A nanobody against a calcium-binding protein from Nostocales

A tryptophan on a β-strand is the most distinctive residue of this site on the target, a calcium-binding protein from Nostocales. It forms an aromatic patch with a phenylalanine, flanked by a basic loop and an acidic surface. Every statement about binding here rests on computed structures and outcomes, not on experiment.

Target sequence: MGWYYYLDDRLHFPFQAKWISRKRPEGRDVEVIEMSPEDDCLHDMFVEVRYQEGTVDDIFSARLSEINPIDVNEETAEAVADWHYWVAQGYEF

Starting nanobody: QLQLVESGGGLVQAGGSMRLSCAASRNVRYWQMGWHRQAPGKQRELVAKISSRYTDYADSVKGRFTISRDNTKNTVYLQMNSLKVEDTAVYYCAAFDAEDEEQYWGQGTQVTVSS

Modelled complex:
């Protein structure tokens, strides 16, 4: 599967995004810093995100399928959309 | 429900070394983990934190302490070298569940550095 290397090559880090899921429909503002280590992406694609609110400044791994880019260049937007489409087709397993 | 269990604390001479461990009861691979400490009469302070790619340290421990993790054991470590009397504190493991916006804490382990 070449998805990790495709995404790592095409995403222009860092970029701003909403981190959104069914548990978190309003989302959180995060900065997407880079791909998570390849060993963490064997069954899903993860990115390292930075969340800052007040005195909180945390970095954690978030699923790329839950990342909605904000005001990004066309190449980044297309790469994220490609992954979202692939997941939506049910190829996740 | 996440449980964090610290171990490895005790008495050590100044200049010595000690390694703390924190075992998590479930998979924390994608979480930010950390160590905090609280000396008598002081507020709890961050010592070190670790994500999948990044570590960060309080200025007072840089170059002396190393945080690491073993995801196969759901365990986070704090290697403490060149210990000073001012490192004496209760050390707490912390885990941040970003999905639920919830911080989990262990019970703490005492580290006492004697001169």
């Amino acid at each position: 599967m070449g998805w990790y290397y495709y995404l790592d090559d095409r995403l222009h880090f860092p970029f701003q995004a909403k981190w959104i899921s069914r548990k978190r429909p309003e989302g959180r503002d995060v900065e997407v810093i880079e791909m998570s280590p390849e060993d963490d992406c064997l069954h899903d694609m993860f990115v390292e995100v930075r969340y800052q609110e007040g005195t909180v400044d945390d970095i954690f791994s978030a699923r790329l399928s839950e990342i909605n880019p904000i005001d990004v260049n066309e190449e980044t937007a297309e790469a994220v959309a490609d992954w979202h489409y692939w997941v939506a087709q049910g190829y996740e397993f | 429900q996440l449980q964090l269990v610290e171990s490895g604390g005790g008495l050590v001479q100044a200049g010595g070394s000690m390694r703390l461990s924190c075992a998590a009861s479930r998979n924390v691979r994608y979480w930010q983990m950390g160590w905090h400490r609280q000396a008598p009469g002081k507020q709890r302070e961050l010592v070190a934190k670790i994500s999948s790619r990044y570590t960060d340290y309080a200025d007072s421990v840089k170059g002396r302490f190393t945080i690491s993790r073993d995801n196969t054991k759901n365990t986070v470590y704090l290697q403490m070298n060149s210990l000073k009397v001012e490192d004496t504190a209760v050390y707490y493991c912390a885990a941040f569940d970003a999905e639920d916006e919830e911080q989990y804490w262990g019970q703490g382990t005492q580290v006492t550095v004697s001169s």

Numbering is sequential along each chain and follows no antibody scheme. In the starting model, the binder's CDR1 and CDR2 loops faced the target's acidic Glu34, Asp40, Glu48 and Asp58, while CDR3 covered its Trp19 and Phe60. Each trial modified the current lead, initially this nanobody, and only improvements were carried forward.

Trial 1. The effect of p.Arg29Glu, p.Glu99Asp and p.Asp100Lys was predicted to be far weaker binding. Binder Arg29 and Glu99 had formed salt bridges with target Asp40 and Arg24, while Asp100 grazed target Lys23 and Arg28. The variant could not be placed reliably. The charge reversals may have set like charges against each other, but no substitution could be blamed individually.

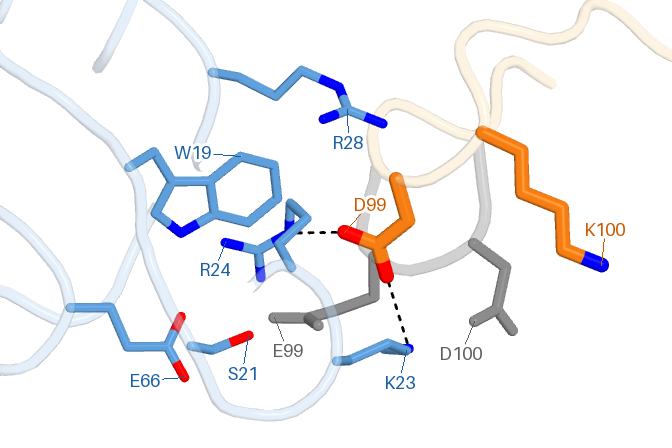
The binder's p.Glu99Asp and p.Asp100Lys, with old side chains gray, new ones orange, and target residues, including Lys23, Arg24 and Arg28, blue. Each close-up shows one of several predicted models, with close polar atoms joined by dashes; a bond that most other predictions lack is treated as absent in the text.

Trial 2. The p.Ser52Asn variant roughly kept its predicted affinity. Binder Ser52 had rested against target Pro37 and hydrogen-bonded to Asp40 and Ser61. Asparagine retained the Pro37 and Asp40 contacts and bonded to Glu48 in place of Ser61, apparently an even exchange between small polar side chains. Serine stayed.

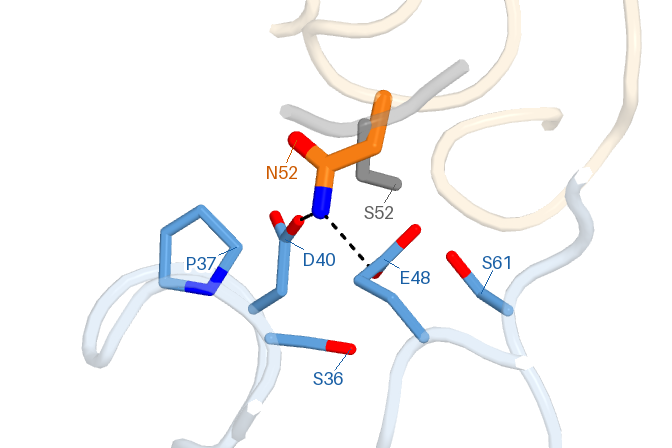
The binder's p.Ser52Asn beside target Pro37, Asp40, Glu48 and Ser61.

Trial 3. The binder bearing p.Tyr54Asn was predicted to stick about as well as the current lead. Its tyrosine had lain across target Ile33, Glu34, Glu48 and Ile59, hydrogen-bonding to Glu34, whereas asparagine only brushed Asp58 and Ile59. New packing of binder Gln32 and Phe96 against target Phe60 may have offset the loss. Tyrosine was retained.

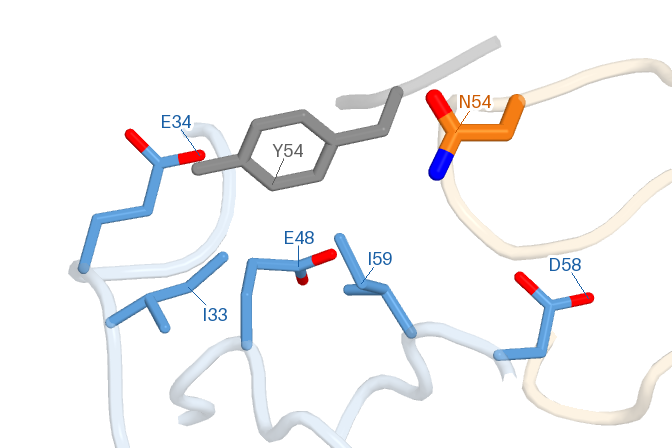
The binder's p.Tyr54Asn with target Ile33, Glu34, Glu48 and Ile59.

Trial 4. Following p.Gln32Arg and p.Phe96Trp, modelled binding was about as strong as before. Binder Arg32 formed a salt bridge with target Asp58, replacing hydrogen bonds to Asp58 and the Ile59 backbone. The larger ring at binder position 96 left target Asp58 for Trp19 and Phe60. Binder Tyr30, however, lost its bonds to the target backbone, perhaps cancelling any gain. Neither substitution was kept.

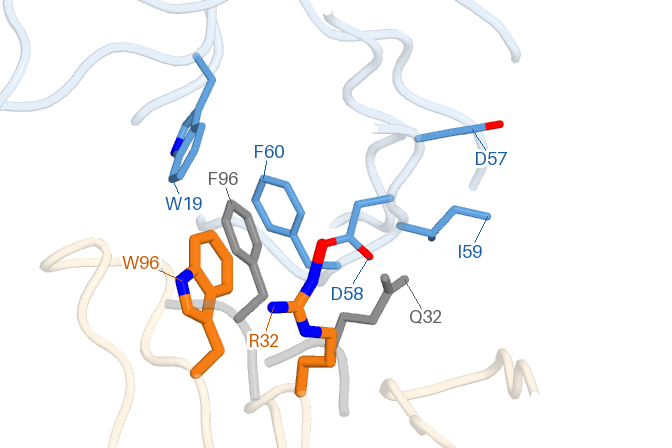
The binder's p.Gln32Arg and p.Phe96Trp near target Trp19, Asp58, Ile59 and Phe60.

Trial 5. The effect of p.Gln32His, p.Lys49Asn and p.Ser51Leu was expected to be much weaker binding. The original binder residues had hydrogen-bonded to target Asp58, Glu48 and the backbone of Asp57 and Ile59. No dependable complex emerged, so disruption of this polar network was only a plausible cause.

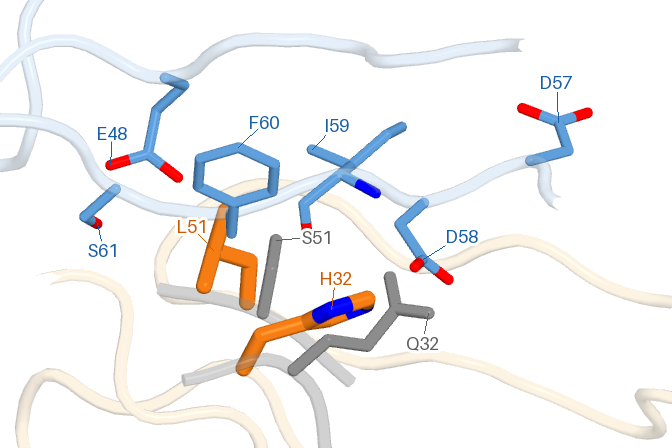
The binder's p.Gln32His and p.Ser51Leu with target Glu48 and Asp57 through Ser61.

Trial 6. The variant with p.Ser52Arg and p.Asp100Ser lost much of its predicted affinity. Its position on the target was uncertain. Binder Asp100 had made only glancing contact, whereas Ser52 had nestled among target Pro37, Asp40 and Ser61. Arginine may have been too bulky there despite its complementary charge, though it was not tested alone.

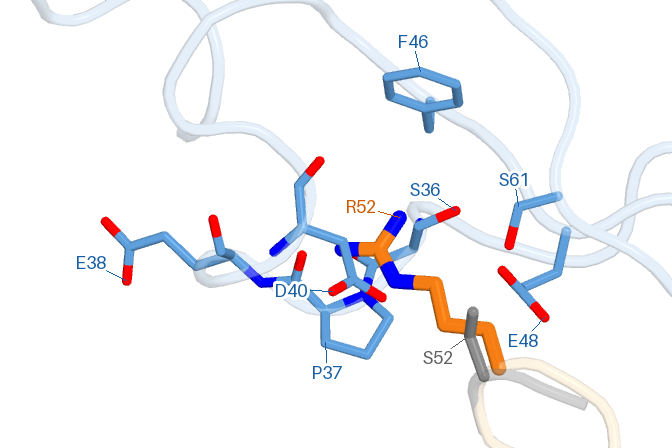
The p.Ser52Arg variant laid onto the earlier design's pose, among target Pro37, Asp40, Phe46 and Ser61.

Trial 7. The binder bearing p.Gln32Leu was predicted to stick better than the current lead, and replaced it. Leucine gave up hydrogen bonds to target Asp58 and Ile59 and settled against Phe60, a suitable partner for a nonpolar side chain. Binder Lys49 gained a salt bridge with target Asp58, and binder Ser52 a bond to target Glu48, so the benefit may have been partly indirect.

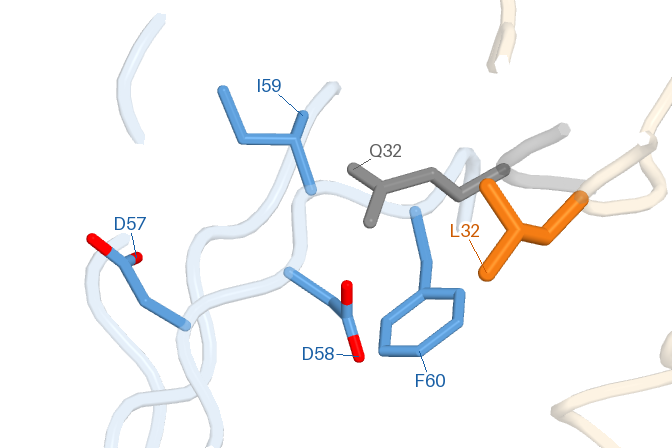
The binder's p.Gln32Leu beside target Asp58, Ile59 and Phe60.

Trial 8. Following p.Ala98Val, the binder was expected to bind more weakly. Both side chains touched target Trp19 and Phe60, but the hydrogen bond from the binder's Ala98 backbone to target Arg24 disappeared. Branched valine may have displaced the loop where a methyl group sufficed.

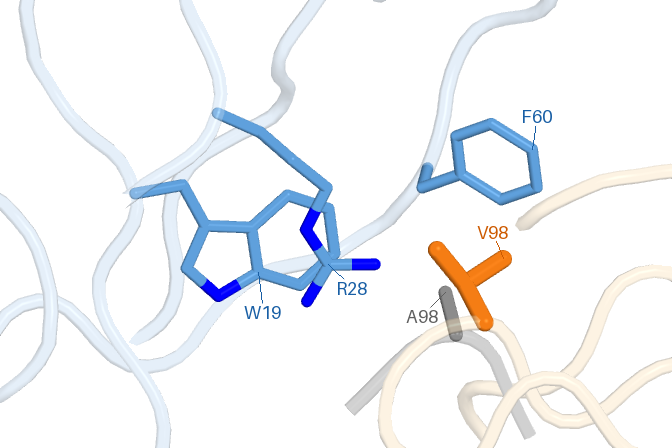
The binder's p.Ala98Val with target Trp19, Arg28 and Phe60.

Trial 9. The effect of p.Tyr30His and p.Phe96Trp was predicted to be stronger binding, and both entered the current lead. Binder His30 preserved tyrosine's bond to the target's Asp40 backbone and its contact with Phe46, while shedding packing against Asp40 and Ser61. Binder Trp96 spanned target Trp19 and Phe60, where phenylalanine had reached only Phe60. Broader aromatic contact plausibly helped, but the two contributions were not separated.

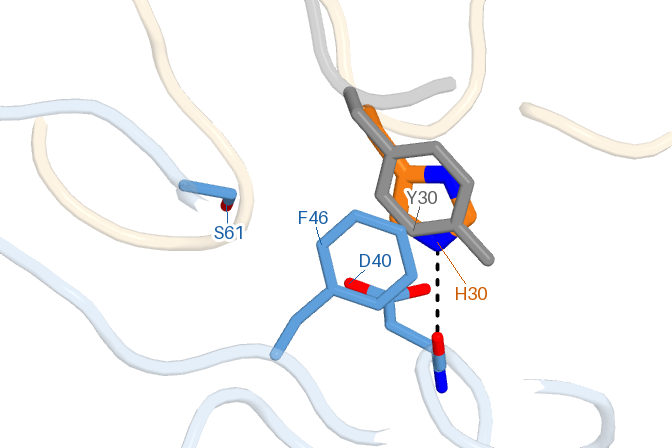
The binder's p.Tyr30His near target Asp40, Phe46 and Ser61.

Trial 10. The p.Trp31Met variant kept about the same computed affinity. Neither side chain made lasting contact with the target, consistent with the neutral result, and the current lead stood.

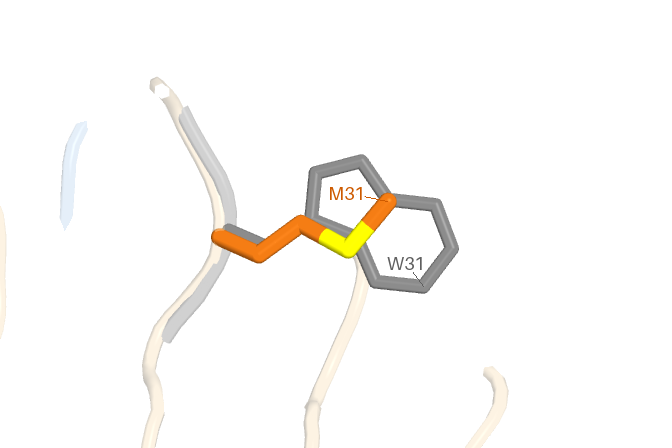
The binder's p.Trp31Met, with no target residue near enough to draw.

Trial 11. The binder bearing p.His30Phe was predicted to stick far worse than the current lead. Phenylalanine lay against target Asp40 and Phe46 but could not donate the hydrogen bond that histidine and tyrosine had offered the Asp40 backbone. Binder Ser51 also lost its bond to target Glu48. A ring with a polar group seemed preferable here.

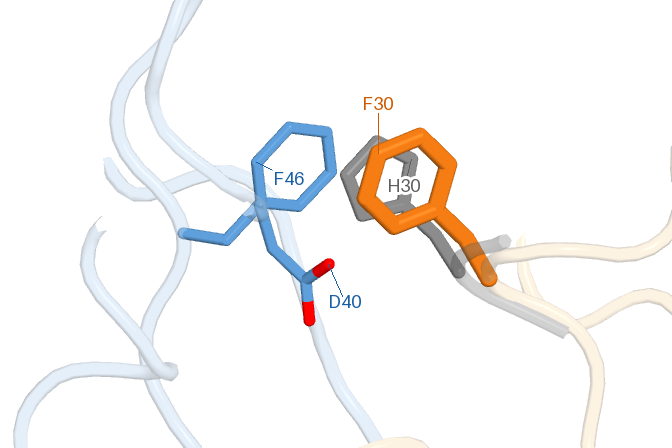
The binder's p.His30Phe beside target Asp40 and Phe46.

Trial 12. Following p.His30Met, p.Ser52Arg and p.Glu101Tyr, modelled binding was far weaker. Binder Met30 touched target Phe46 without bonding to Asp40, and binder Arg52 left target Pro37 and Glu48 for a salt bridge with Asp40. Binder Tyr101 exchanged salt bridges with target Arg24 and Arg28 for contacts with Arg28, Tyr51, Asp58 and Phe60. Meanwhile, binder Trp96 lost the aromatic patch, possibly crowded out by the tyrosine. The new contacts apparently did not repay these losses.

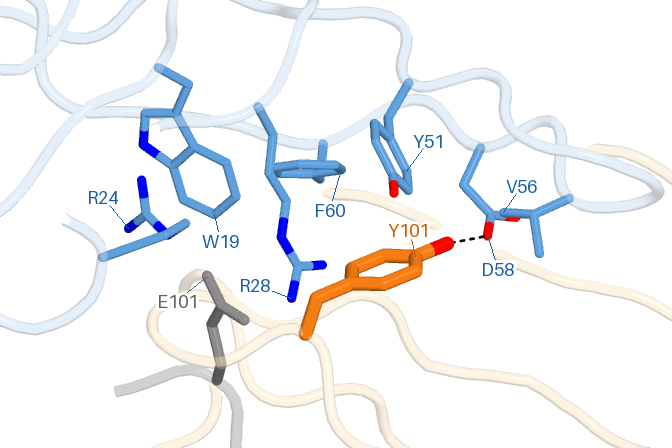
The binder's p.Glu101Tyr among target Arg24, Arg28, Tyr51, Asp58 and Phe60.

Trial 13. The effect of p.Leu32Gly and p.Ser52Tyr was expected to be much weaker binding. Binder Leu32 had been resting against target Asp58, and binder Ser52 had engaged target Pro37 and Glu48. Glycine removed a packing side chain and tyrosine added bulk, but without a trustworthy model the cause remained open.

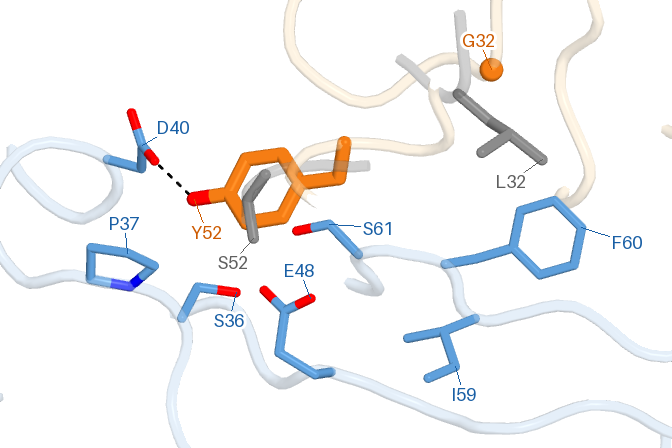
The binder's p.Ser52Tyr and p.Leu32Gly with target Pro37, Glu48, Ile59 and Phe60.

Trial 14. The variant with p.Lys49Tyr, p.Ser52Val and p.Asp100Glu suffered a large loss of predicted affinity. No convincing arrangement was found. Tyrosine lacked the charge that had paired binder Lys49 with target Asp58, and valine lacked the hydroxyl that had bonded to target Glu48. Lengthening binder Asp100 might also have disturbed its contact with target Lys23.

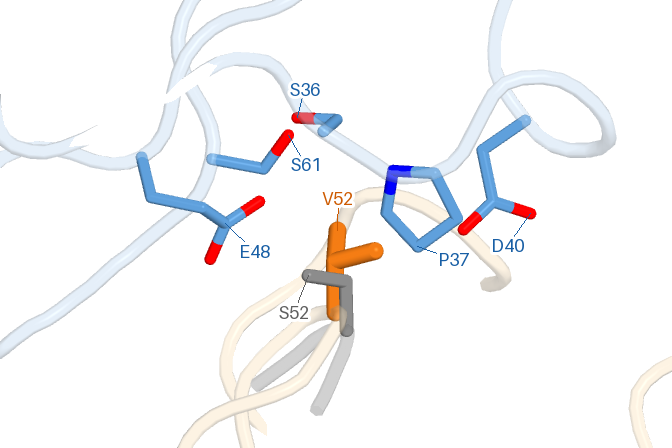
The binder's p.Ser52Val near target Pro37, Asp40 and Glu48.

Trial 15. The binder bearing p.Trp31Met, p.Leu32Gln and p.Glu99Ser was predicted to stick better than the current lead, and succeeded it. Binder Met31 made no steady contact, while the restored Gln32 bonded again to target Asp58 and the Ile59 backbone. Binder Ser99 replaced a salt bridge to target Arg63 with hydrogen bonds to Arg63 and Glu66, and its backbone paired with that of target Arg22. Binder His30 lost its bond to target Asp40, which was evidently dispensable in this arrangement. This trial alone could not apportion credit.

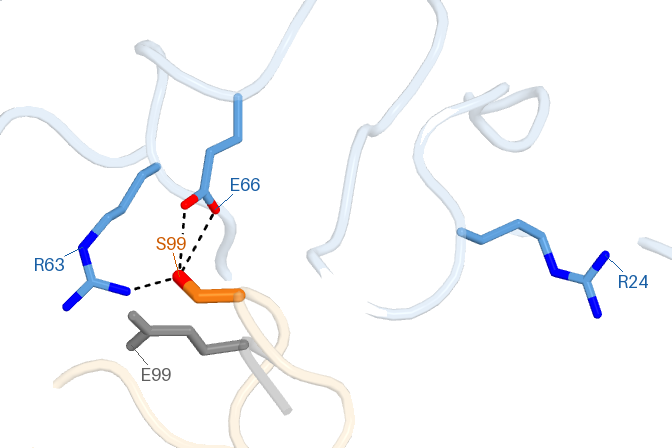
The binder's p.Glu99Ser with target Arg24, Arg63 and Glu66.

Trial 16. Following p.Ser99Glu, the binder was expected to bind far more weakly. Glutamate recovered the salt bridge with target Arg63 but forfeited the bonds to Arg22 and Glu66, and binder Ser51 parted from target Phe60 and Ser61. This reversal isolated the value of Ser99. Its small neutral hydroxyl probably suited the neighbouring opposite charges, whereas a carboxylate risked repulsion from target Glu66.

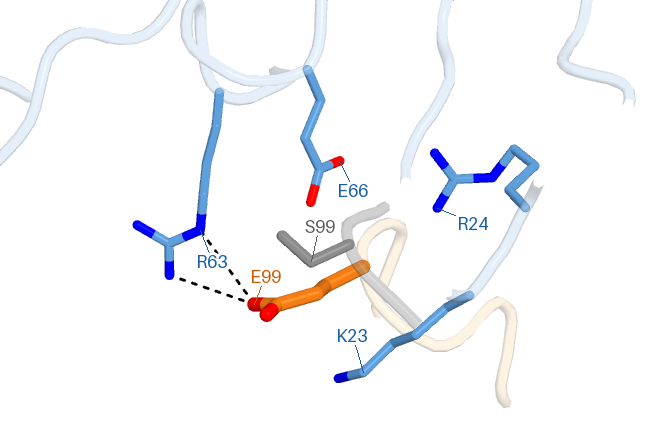
The binder's p.Ser99Glu with target Lys23, Arg24, Arg63 and Glu66.

The best design came from trial 15. It carried p.Tyr30His, p.Trp31Met, p.Phe96Trp and p.Glu99Ser, with position 32 back at glutamine. Its interface was confidently modelled, and its predicted binding was far better than at the start.

Final nanobody: QLQLVESGGGLVQAGGSMRLSCAASRNVRHMQMGWHRQAPGKQRELVAKISSRYTDYADSVKGRFTISRDNTKNTVYLQMNSLKVEDTAVYYCAAWDASDEEQYWGQGTQVTVSS

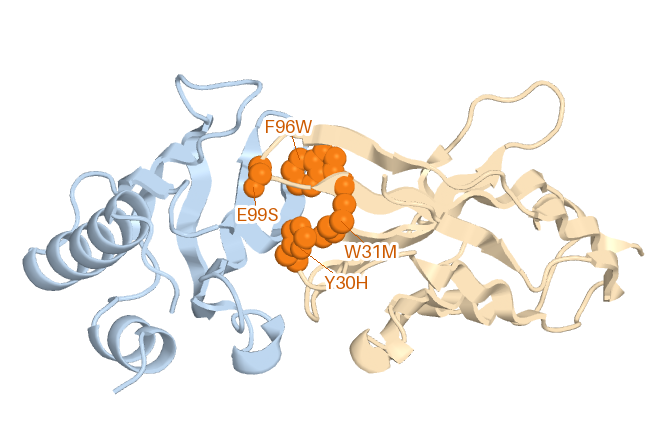
The whole final complex, with the target pale blue, the binder pale orange and side chains that differ from the start as orange spheres.

Overall, the predictions favored a binder that covered the target's Trp19 and Phe60 with a broad aromatic at position 96 and a small alanine at 98, although the tryptophan was never tested alone. Single substitutions most clearly supported serine at binder position 99, by target Arg63 and Glu66, and a polar ring at 30, against target Phe46. Around these, binder Arg29, Lys49 and Arg53 paired with target Asp40, Asp58 and Glu34, while binder Asp100, Glu101 and Glu102 met target Arg22, Arg28 and Lys23. Binder position 32 accepted glutamine or leucine, with leucine ahead in the only direct comparison, position 52 suited a small polar residue, and 31 and 54 tolerated the changes tried. The predictions disfavored phenylalanine at 30, valine at 98 and glutamate at 99, along with combinations that reversed or removed complementary charges or put a bulky or nonpolar residue at 52.